User: How does a small helical protein grip a surface that is greasy in the middle and charged around the edge? The target is a bacterial nucleotidyltransferase domain-containing protein. At the chosen site, a loop rich in proline and aromatic residues sits among lysine, arginine, aspartate and glutamate. Oily side chains should suit the loop, but the rim asks for matched charges. The binder is a 68-residue minibinder.
Target sequence: MHGLTKRDMEYILEAVKKHPEIKEVILYGSRAMGNHKKGSDVDLALVGEEVTQKVLRKVYDDLNEELPLPYFFDVLIYHEITNQELKKHIDNLGKSIYKA
Starting binder: SEEREEEIEELRERIIAFIILIIRLIKLLREAIESEDEDEEEERRIIRRIEVNTRWLIRYIRELIRLL

Predicted structure:
């Protein structure tokens, strides 16, 4: 699934579910478009009006440093996006991988 | 069984992913060492990531061997 194993998805959800502020997670970038390489980054957008930079940092640390996930993760907060081309990409090509 | 074969294939994919990550981390470590910026904290962080992920890689290799 998008170059991620079943175990990978389980760990990602483990990190996300710790934070009830996160209502949805959207995968975007090369993995969502299906043109990724095996070593491509995992790009995630966190959706939720109450998601803060503190929550983002905790998820980022879990995904990149604490959990056995063999990828570099880029994580951002959806409602803080100011780059309209990025927001359009996420809206049009992003794939929802979690909804609370 | 089909469940066992699926588990073996998933483990192979995970092992490959960990190898790729460790190679990228080694490249990043070389670049950090060759940089004239004295950021020893960054080097230690990269080394720690290599150590942690190598331990996971070995664990998954052992698990794969047990299933074969």
């Amino acid at each position: 699934m998008h170059g991620l194993t079943k175990r990978d998805m389980e760990y990602i959800l483990e990190a996300v579910k710790k934070h009830p502020e996160i209502k949805e997670v959207i995968l975007y970038g090369s993995r969502a478009m299906g043109n990724h390489k095996k070593g491509s980054d995992v790009d995630l957008a966190l959706v939720g009006e109450e998601v803060t930079q503190k929550v983002l940092r905790k998820v980022y640390d879990d995904l990149n440093e604490e959990l056995p996930l063999p990828y570099f993760f880029d994580v951002l907060i959806y409602h803080e996006i100011t780059n309209q081309e990025l927001k359009k990409h996420i809206d049009n090509l992003g794939k929802s991988i979690y909804k609370a | 069984s089909e469940e066992r074969e699926e588990e073996i294939e998933e483990l192979r994919e995970r092992i490959i992913a960990f190898i790729i990550l460790i190679i990228r981390l080694i490249k990043l470590l070389r670049e950090a060492i060759e940089s004239e910026d004295e950021d020893e904290e960054e080097e230690r962080r990269i080394i720690r990531r290599i150590e942690v992920n190598t331990r996971w890689l070995i664990r998954y290799i052992r698990e794969l061997i047990r299933l074969l």
What does the starting binder touch?

Reply: Two binder helices do the work. On helix 1, A17, F18 and L21 cover the target loop P68 to F72, with L25 and L28 against F72. R14 pairs with target D8 and R24 with target D41, while E10 reaches T5 and K6. On helix 2, R49 hydrogen-bonds to the backbone of target N64, and W56 covers P68. All the structures and binding effects discussed here come from computation; none has been measured. The starting binder is the first reference, and a mutant replaces it only if it is predicted to bind better.

User: Take L25F first. L25 is on helix 1 and lies against target F72. What does a larger, aromatic side chain do there?

Reply: It is predicted to impair binding, so the reference stays. F25 still meets F72, but E10 loses contacts with T5 and K6, and R49 no longer touches F72. Perhaps the bulkier ring fits less easily here.

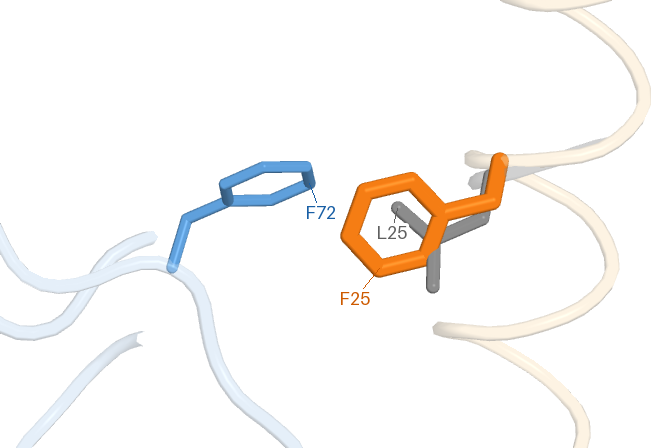
Close-up of L25F beside target F72, with the old side chain in gray, the new one in orange and the target in blue. The close-ups each come from a single predicted structure, whose polar contacts are dashed; only those that persist from model to model count as bonds in the text.

User: The next mutant combines three helix 1 changes: R14L, F18I and R24S. R14 bonds with T5, D8 and the backbone of P68; F18 covers P68 and P70; R24 pairs with D41 and touches F72. What happens?

Reply: The mutant scores far below the reference, which is kept. The model cannot place any of the three new side chains reliably. Losing an aromatic ring and two positive charges may all matter, but this mutant cannot say which change does the harm.

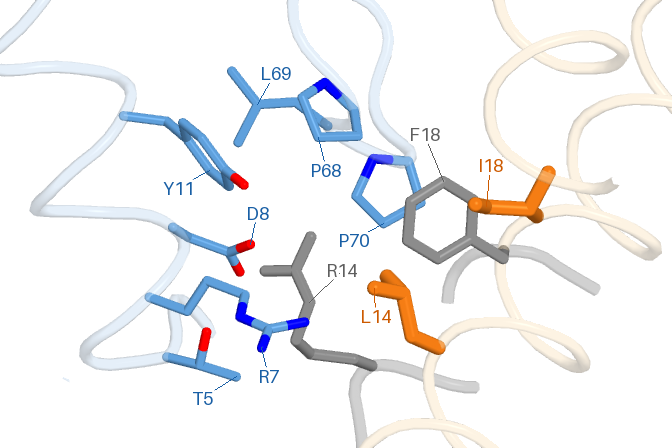
Close-up of R14L and F18I near target residues R7, D8, P68 and P70.

User: What about L28M? L28 sits further along helix 1, also against F72.

Reply: The predicted effect is close to nil, and the reference does not change. M28 keeps the contact with F72. Both side chains are nonpolar and similar in size, which probably explains why the swap is tolerated.

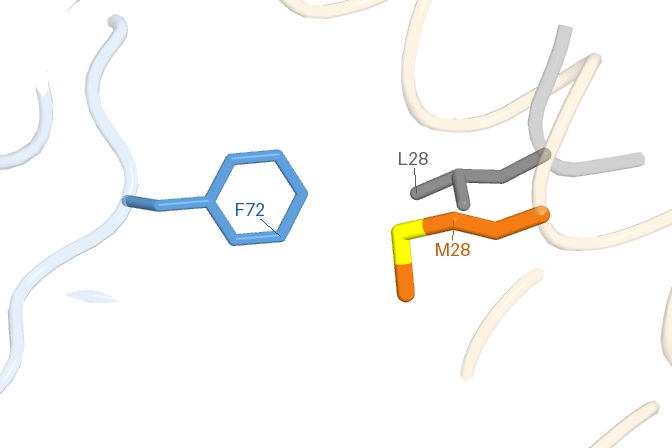
Close-up of L28M beside target F72.

User: Back to position 25, now with L25Q. The leucine's partner is F72, and glutamine is polar but uncharged.

Reply: The modelled interface deteriorates, and the reference stays. Q25 has no reliably modelled position against the target. A polar side chain is probably a poor partner for the F72 ring.

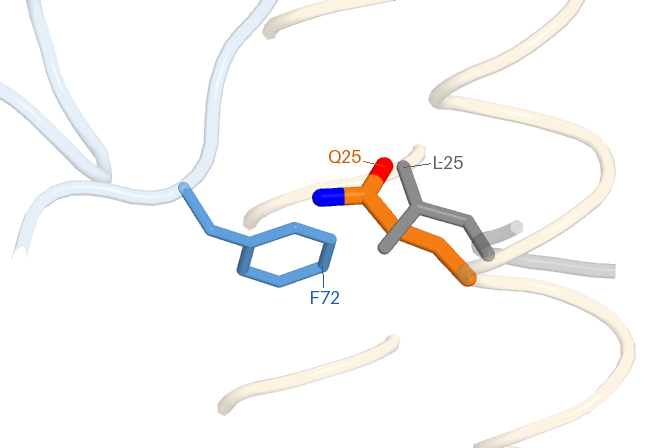
Close-up of L25Q beside target F72.

User: Now R14L by itself. The arginine has a salt bridge with D8, hydrogen bonds to T5 and the P68 backbone, and contact with R7. Can leucine make up for all that?

Reply: R14L is predicted to improve binding, and it becomes the new reference. L14 rests against R7 and P70. Elsewhere, binder Y60 gains a hydrogen bond to R7 and R49 touches N64, while E10 loses its contacts with T5 and K6. A compact nonpolar side chain may suit P70 better than a charged one. It also means that the damage in the triple mutant comes from F18I, R24S or the combination, not from R14L alone.

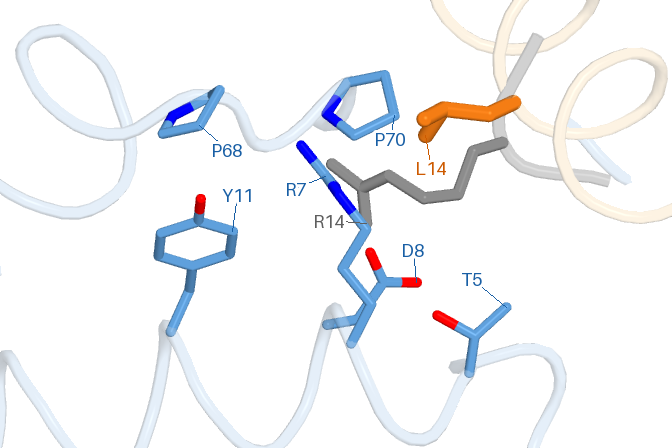
Close-up of R14L near target residues T5, R7, D8 and P70.

User: On that reference, try L14W, L21W and W56I together. L14 touches R7 and P70, L21 covers P70, Y71 and F72, and W56 on helix 2 covers P68.

Reply: This mutant is predicted to be badly damaging, so the R14L reference stands. W14 keeps only R7, while W21 and I56 keep their predecessors' partners. A17 loses P70, I20 loses K38, and R24 loses its bond to the G39 backbone. Added bulk on helix 1 may disturb the fit, but the three changes cannot be separated here.

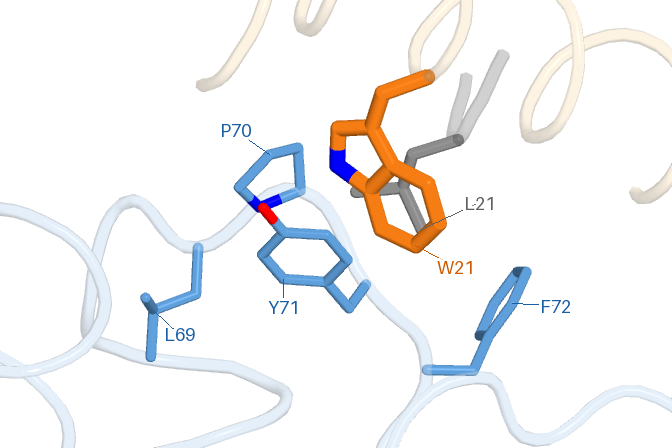
Close-up of L21W near target residues P70, Y71 and F72.

User: Then isolate L14W. The leucine it replaces touches R7 and P70.

Reply: Alone, it still scores far below the reference, which is unchanged. Yet W14 touches more: R7, Y11, P68 and P70, plus a hydrogen bond to D8. Only the bond between binder Y60 and R7 is lost. The contacts do not explain the result; tryptophan's size may carry a cost they do not show.

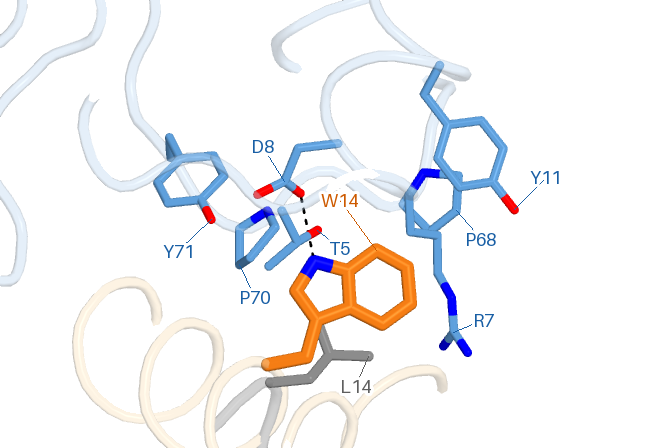
Close-up of L14W near target residues R7, D8, Y11, P68 and P70.

User: How about F18M? F18 lies across P68 and P70 in the middle of the greasy patch.

Reply: The modelled interface deteriorates sharply, and the reference is kept. M18 holds P70 but loses P68. New polar contacts, R48 with E66 and R49 with the N64 side chain, do not make up for it. An aromatic ring probably suits these prolines better than a flexible aliphatic chain.

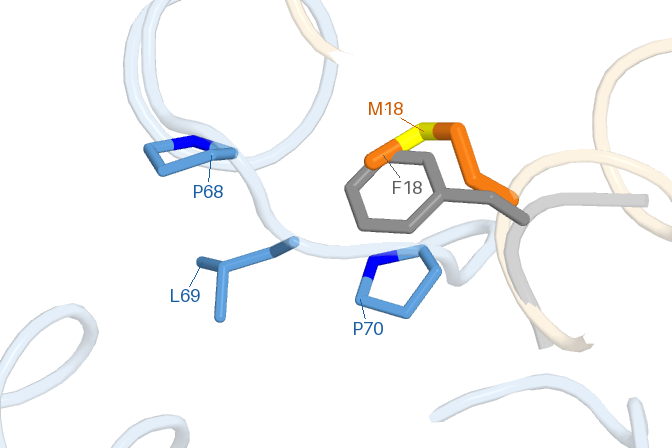
Close-up of F18M near target residues P68, L69 and P70.

User: Next come I16E, A17I and R49K in one mutant. I16 only grazes K38, A17 touches P70, and R49 bonds to the N64 backbone while lying against N64, E65 and F72.

Reply: The predicted effect is strongly negative, so the reference remains. None of the new side chains has a dependable position in the model. Lysine keeps the charge of R49 but may not replace all its contacts. The blame cannot be divided among the three.

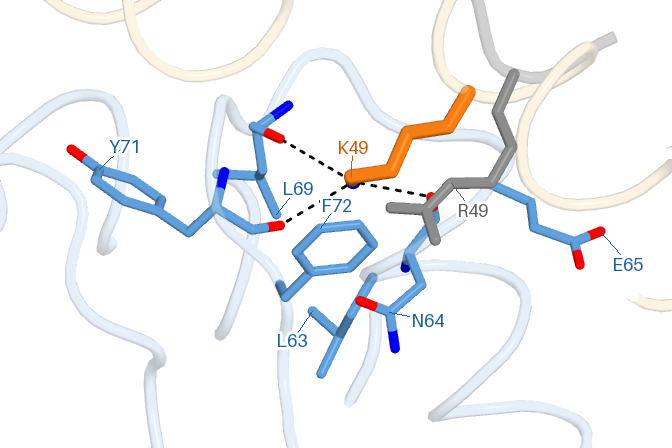
Close-up of R49K near target residues N64, E65 and F72.

User: Now W56Y. W56 covers P68 from helix 2, and tyrosine is a smaller aromatic.

Reply: It is predicted to impair binding, and the reference does not move. Y56 still touches P68, so the contact list alone does not account for the loss. Tyrosine's smaller nonpolar surface is a plausible reason.

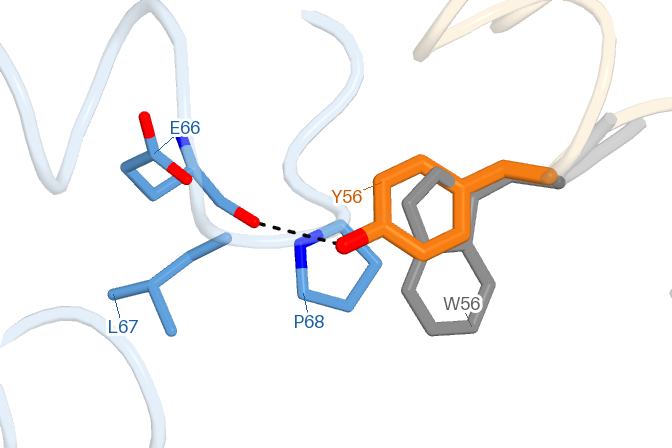
Close-up of W56Y near target residues E66, L67 and P68.

User: And R49W? This arginine bonds to the N64 backbone and touches N64, E65 and F72.

Reply: The mutant scores level with the reference, which is retained. W49 touches target Y60, N64, E65 and F72 and hydrogen-bonds to E65. R48 pairs with E65, and binder Y60 reaches P68. Against that, R24, L25 and L28 all lose F72. The gains and losses may roughly cancel.

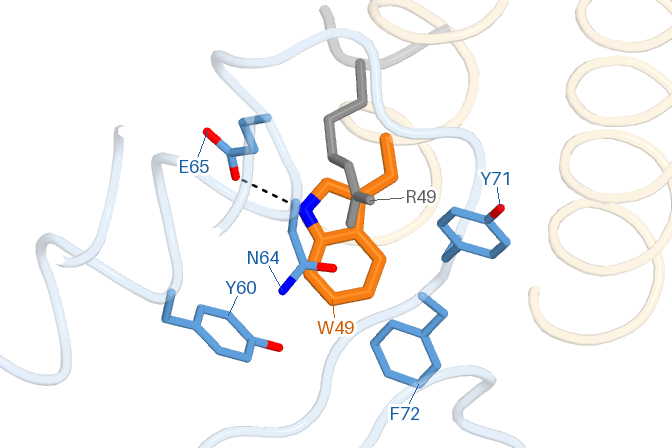
Close-up of R49W near target residues Y60, N64, E65 and F72.

User: What does L21H do? L21 sits mid-helix against P70, Y71 and F72.

Reply: L21H is predicted to be advantageous and joins R14L in the reference. H21 keeps all three partners, and R45 gains a salt bridge with E65, although L14 loses P70 and I20 loses K38. Histidine's small, polar aromatic ring may suit a surface that is both aromatic and partly exposed.

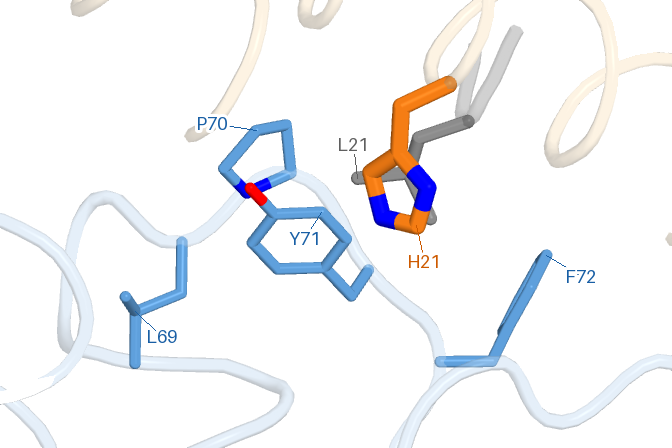
Close-up of L21H near target residues P70, Y71 and F72.

User: Is it just the aromaticity? H21W puts a larger ring against the same P70, Y71 and F72.

Reply: H21W scores below the reference, so H21 stays. W21 touches the same three residues, but A17 loses P70 and R24 loses the G39 backbone. Aromaticity alone therefore does not seem to be enough; the smaller size or greater polarity of histidine may matter too.

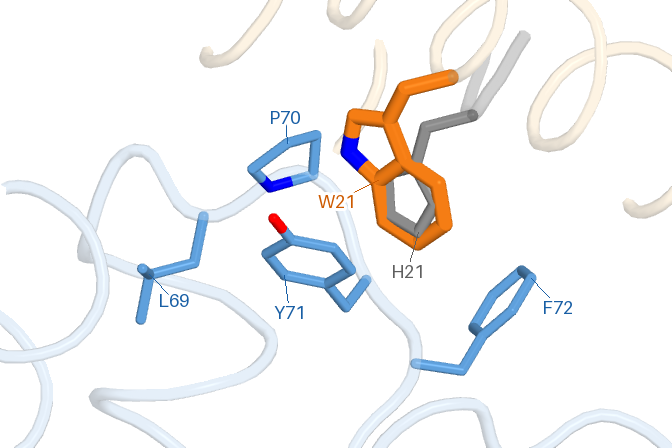
Close-up of H21W near target residues P70, Y71 and F72.

User: Consider R48K on helix 2, where R48 forms a salt bridge with E66.

Reply: The change is tolerated, with almost no predicted effect, and the reference is kept. K48 has no lasting contact with the target. The R48 salt bridge may contribute little to the predicted binding.

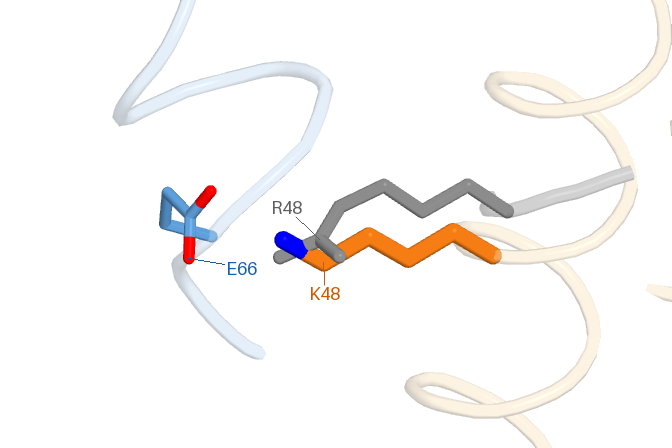
Close-up of R48K near target E66.

User: The next mutant has R24F, V52N and W56Q. R24 pairs with D41, bonds to the G39 backbone and touches F72; V52 brushes E65; W56 covers P68.

Reply: The modelled interface is much worse, and the reference stays. The model gives no trustworthy position for any of the new side chains. R24F removes a positive charge facing D41, and W56Q removes a large nonpolar surface; either could hurt, but the changes are not separated.

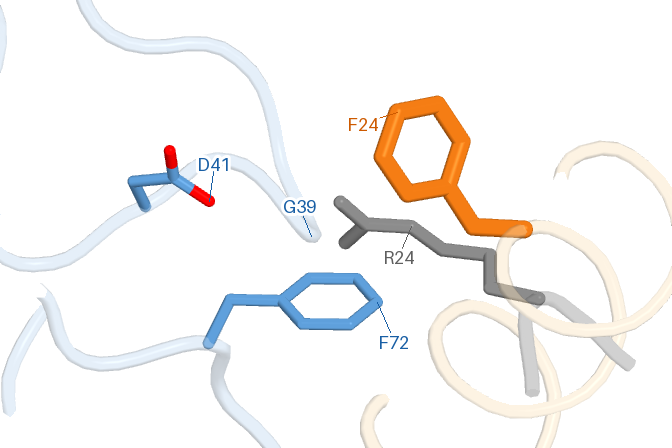
Close-up of R24F near target residues G39, D41 and F72.

User: Now I16E again, this time with A17L and I26F. In this reference I16 and I26 have no lasting target contact, and A17 touches P70.

Reply: Together they are predicted to improve binding, and all three enter the reference. E16 forms a salt bridge with K38, and L17 reaches K38, P70 and Y71. W56 adds E66 and L67, while R49 loses F72. F26 still touches nothing on the target. Opposite charges at K38 and a larger nonpolar side chain by P70 offer a likely reason, but the credit cannot be divided.

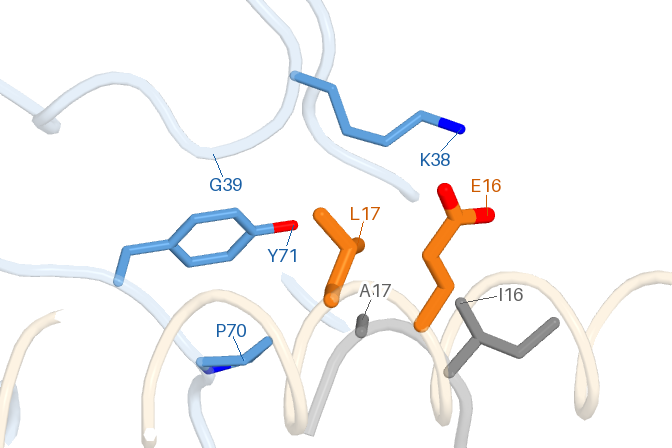
Close-up of I16E and A17L near target residues K38, P70 and Y71.

User: And V52K on helix 2? V52 makes no lasting contact, though E65 and E66 are nearby.

Reply: The predicted effect is positive, and V52K is carried forward. K52 forms a salt bridge with E66. Placing a positive charge beside this acidic stretch is the likely benefit.

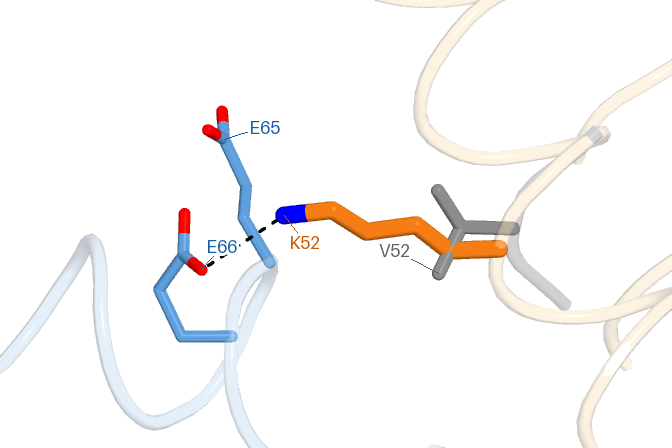
Close-up of V52K near target residues E65 and E66.

User: So which design is the overall best?

Reply: It is this latest reference, which carries R14L, I16E, A17L, L21H, I26F and V52K. It is predicted to bind far better than the starting binder, though whether it binds at all is unknown.
Final binder: SEEREEEIEELRELIELFIIHIIRLFKLLREAIESEDEDEEEERRIIRRIEKNTRWLIRYIRELIRLL

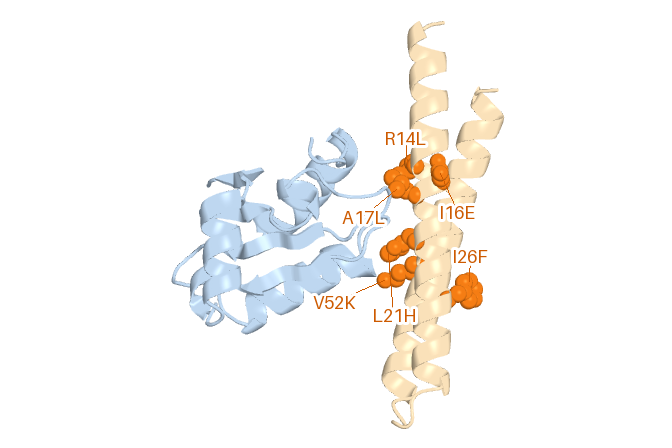
The whole final complex, with the target in pale blue, the binder in pale orange and the side chains that differ from the start as orange spheres.

User: What does this target want from a binder, then?

Reply: The predictions favor a nonpolar core on helix 1, with fitted sizes. Position 14 favors leucine over arginine or tryptophan. Position 18 favors phenylalanine against P68 and P70. Position 25 favors leucine over phenylalanine or glutamine, and 28 accepts leucine or methionine. Position 21 favors histidine over leucine or tryptophan.

Around the core, charges should oppose the target's. K52 facing E66 is supported by a single change. E16 facing K38 looks sensible, as does L17 by P70, but both arrived together with I26F, and I16E also appeared in a mutant that did badly. Keeping R24 near D41 is prudent, though it was only ever changed alongside other residues.

On helix 2, W56 is favored over tyrosine at P68. R49 can become tryptophan at little predicted cost, and R48 can become lysine.

What to avoid is extra bulk at 14, 21 or 25, a polar side chain against F72 at 25, and the loss of the ring at 18. Nor should contacts simply be counted: L14W gains several and is still predicted to bind much worse.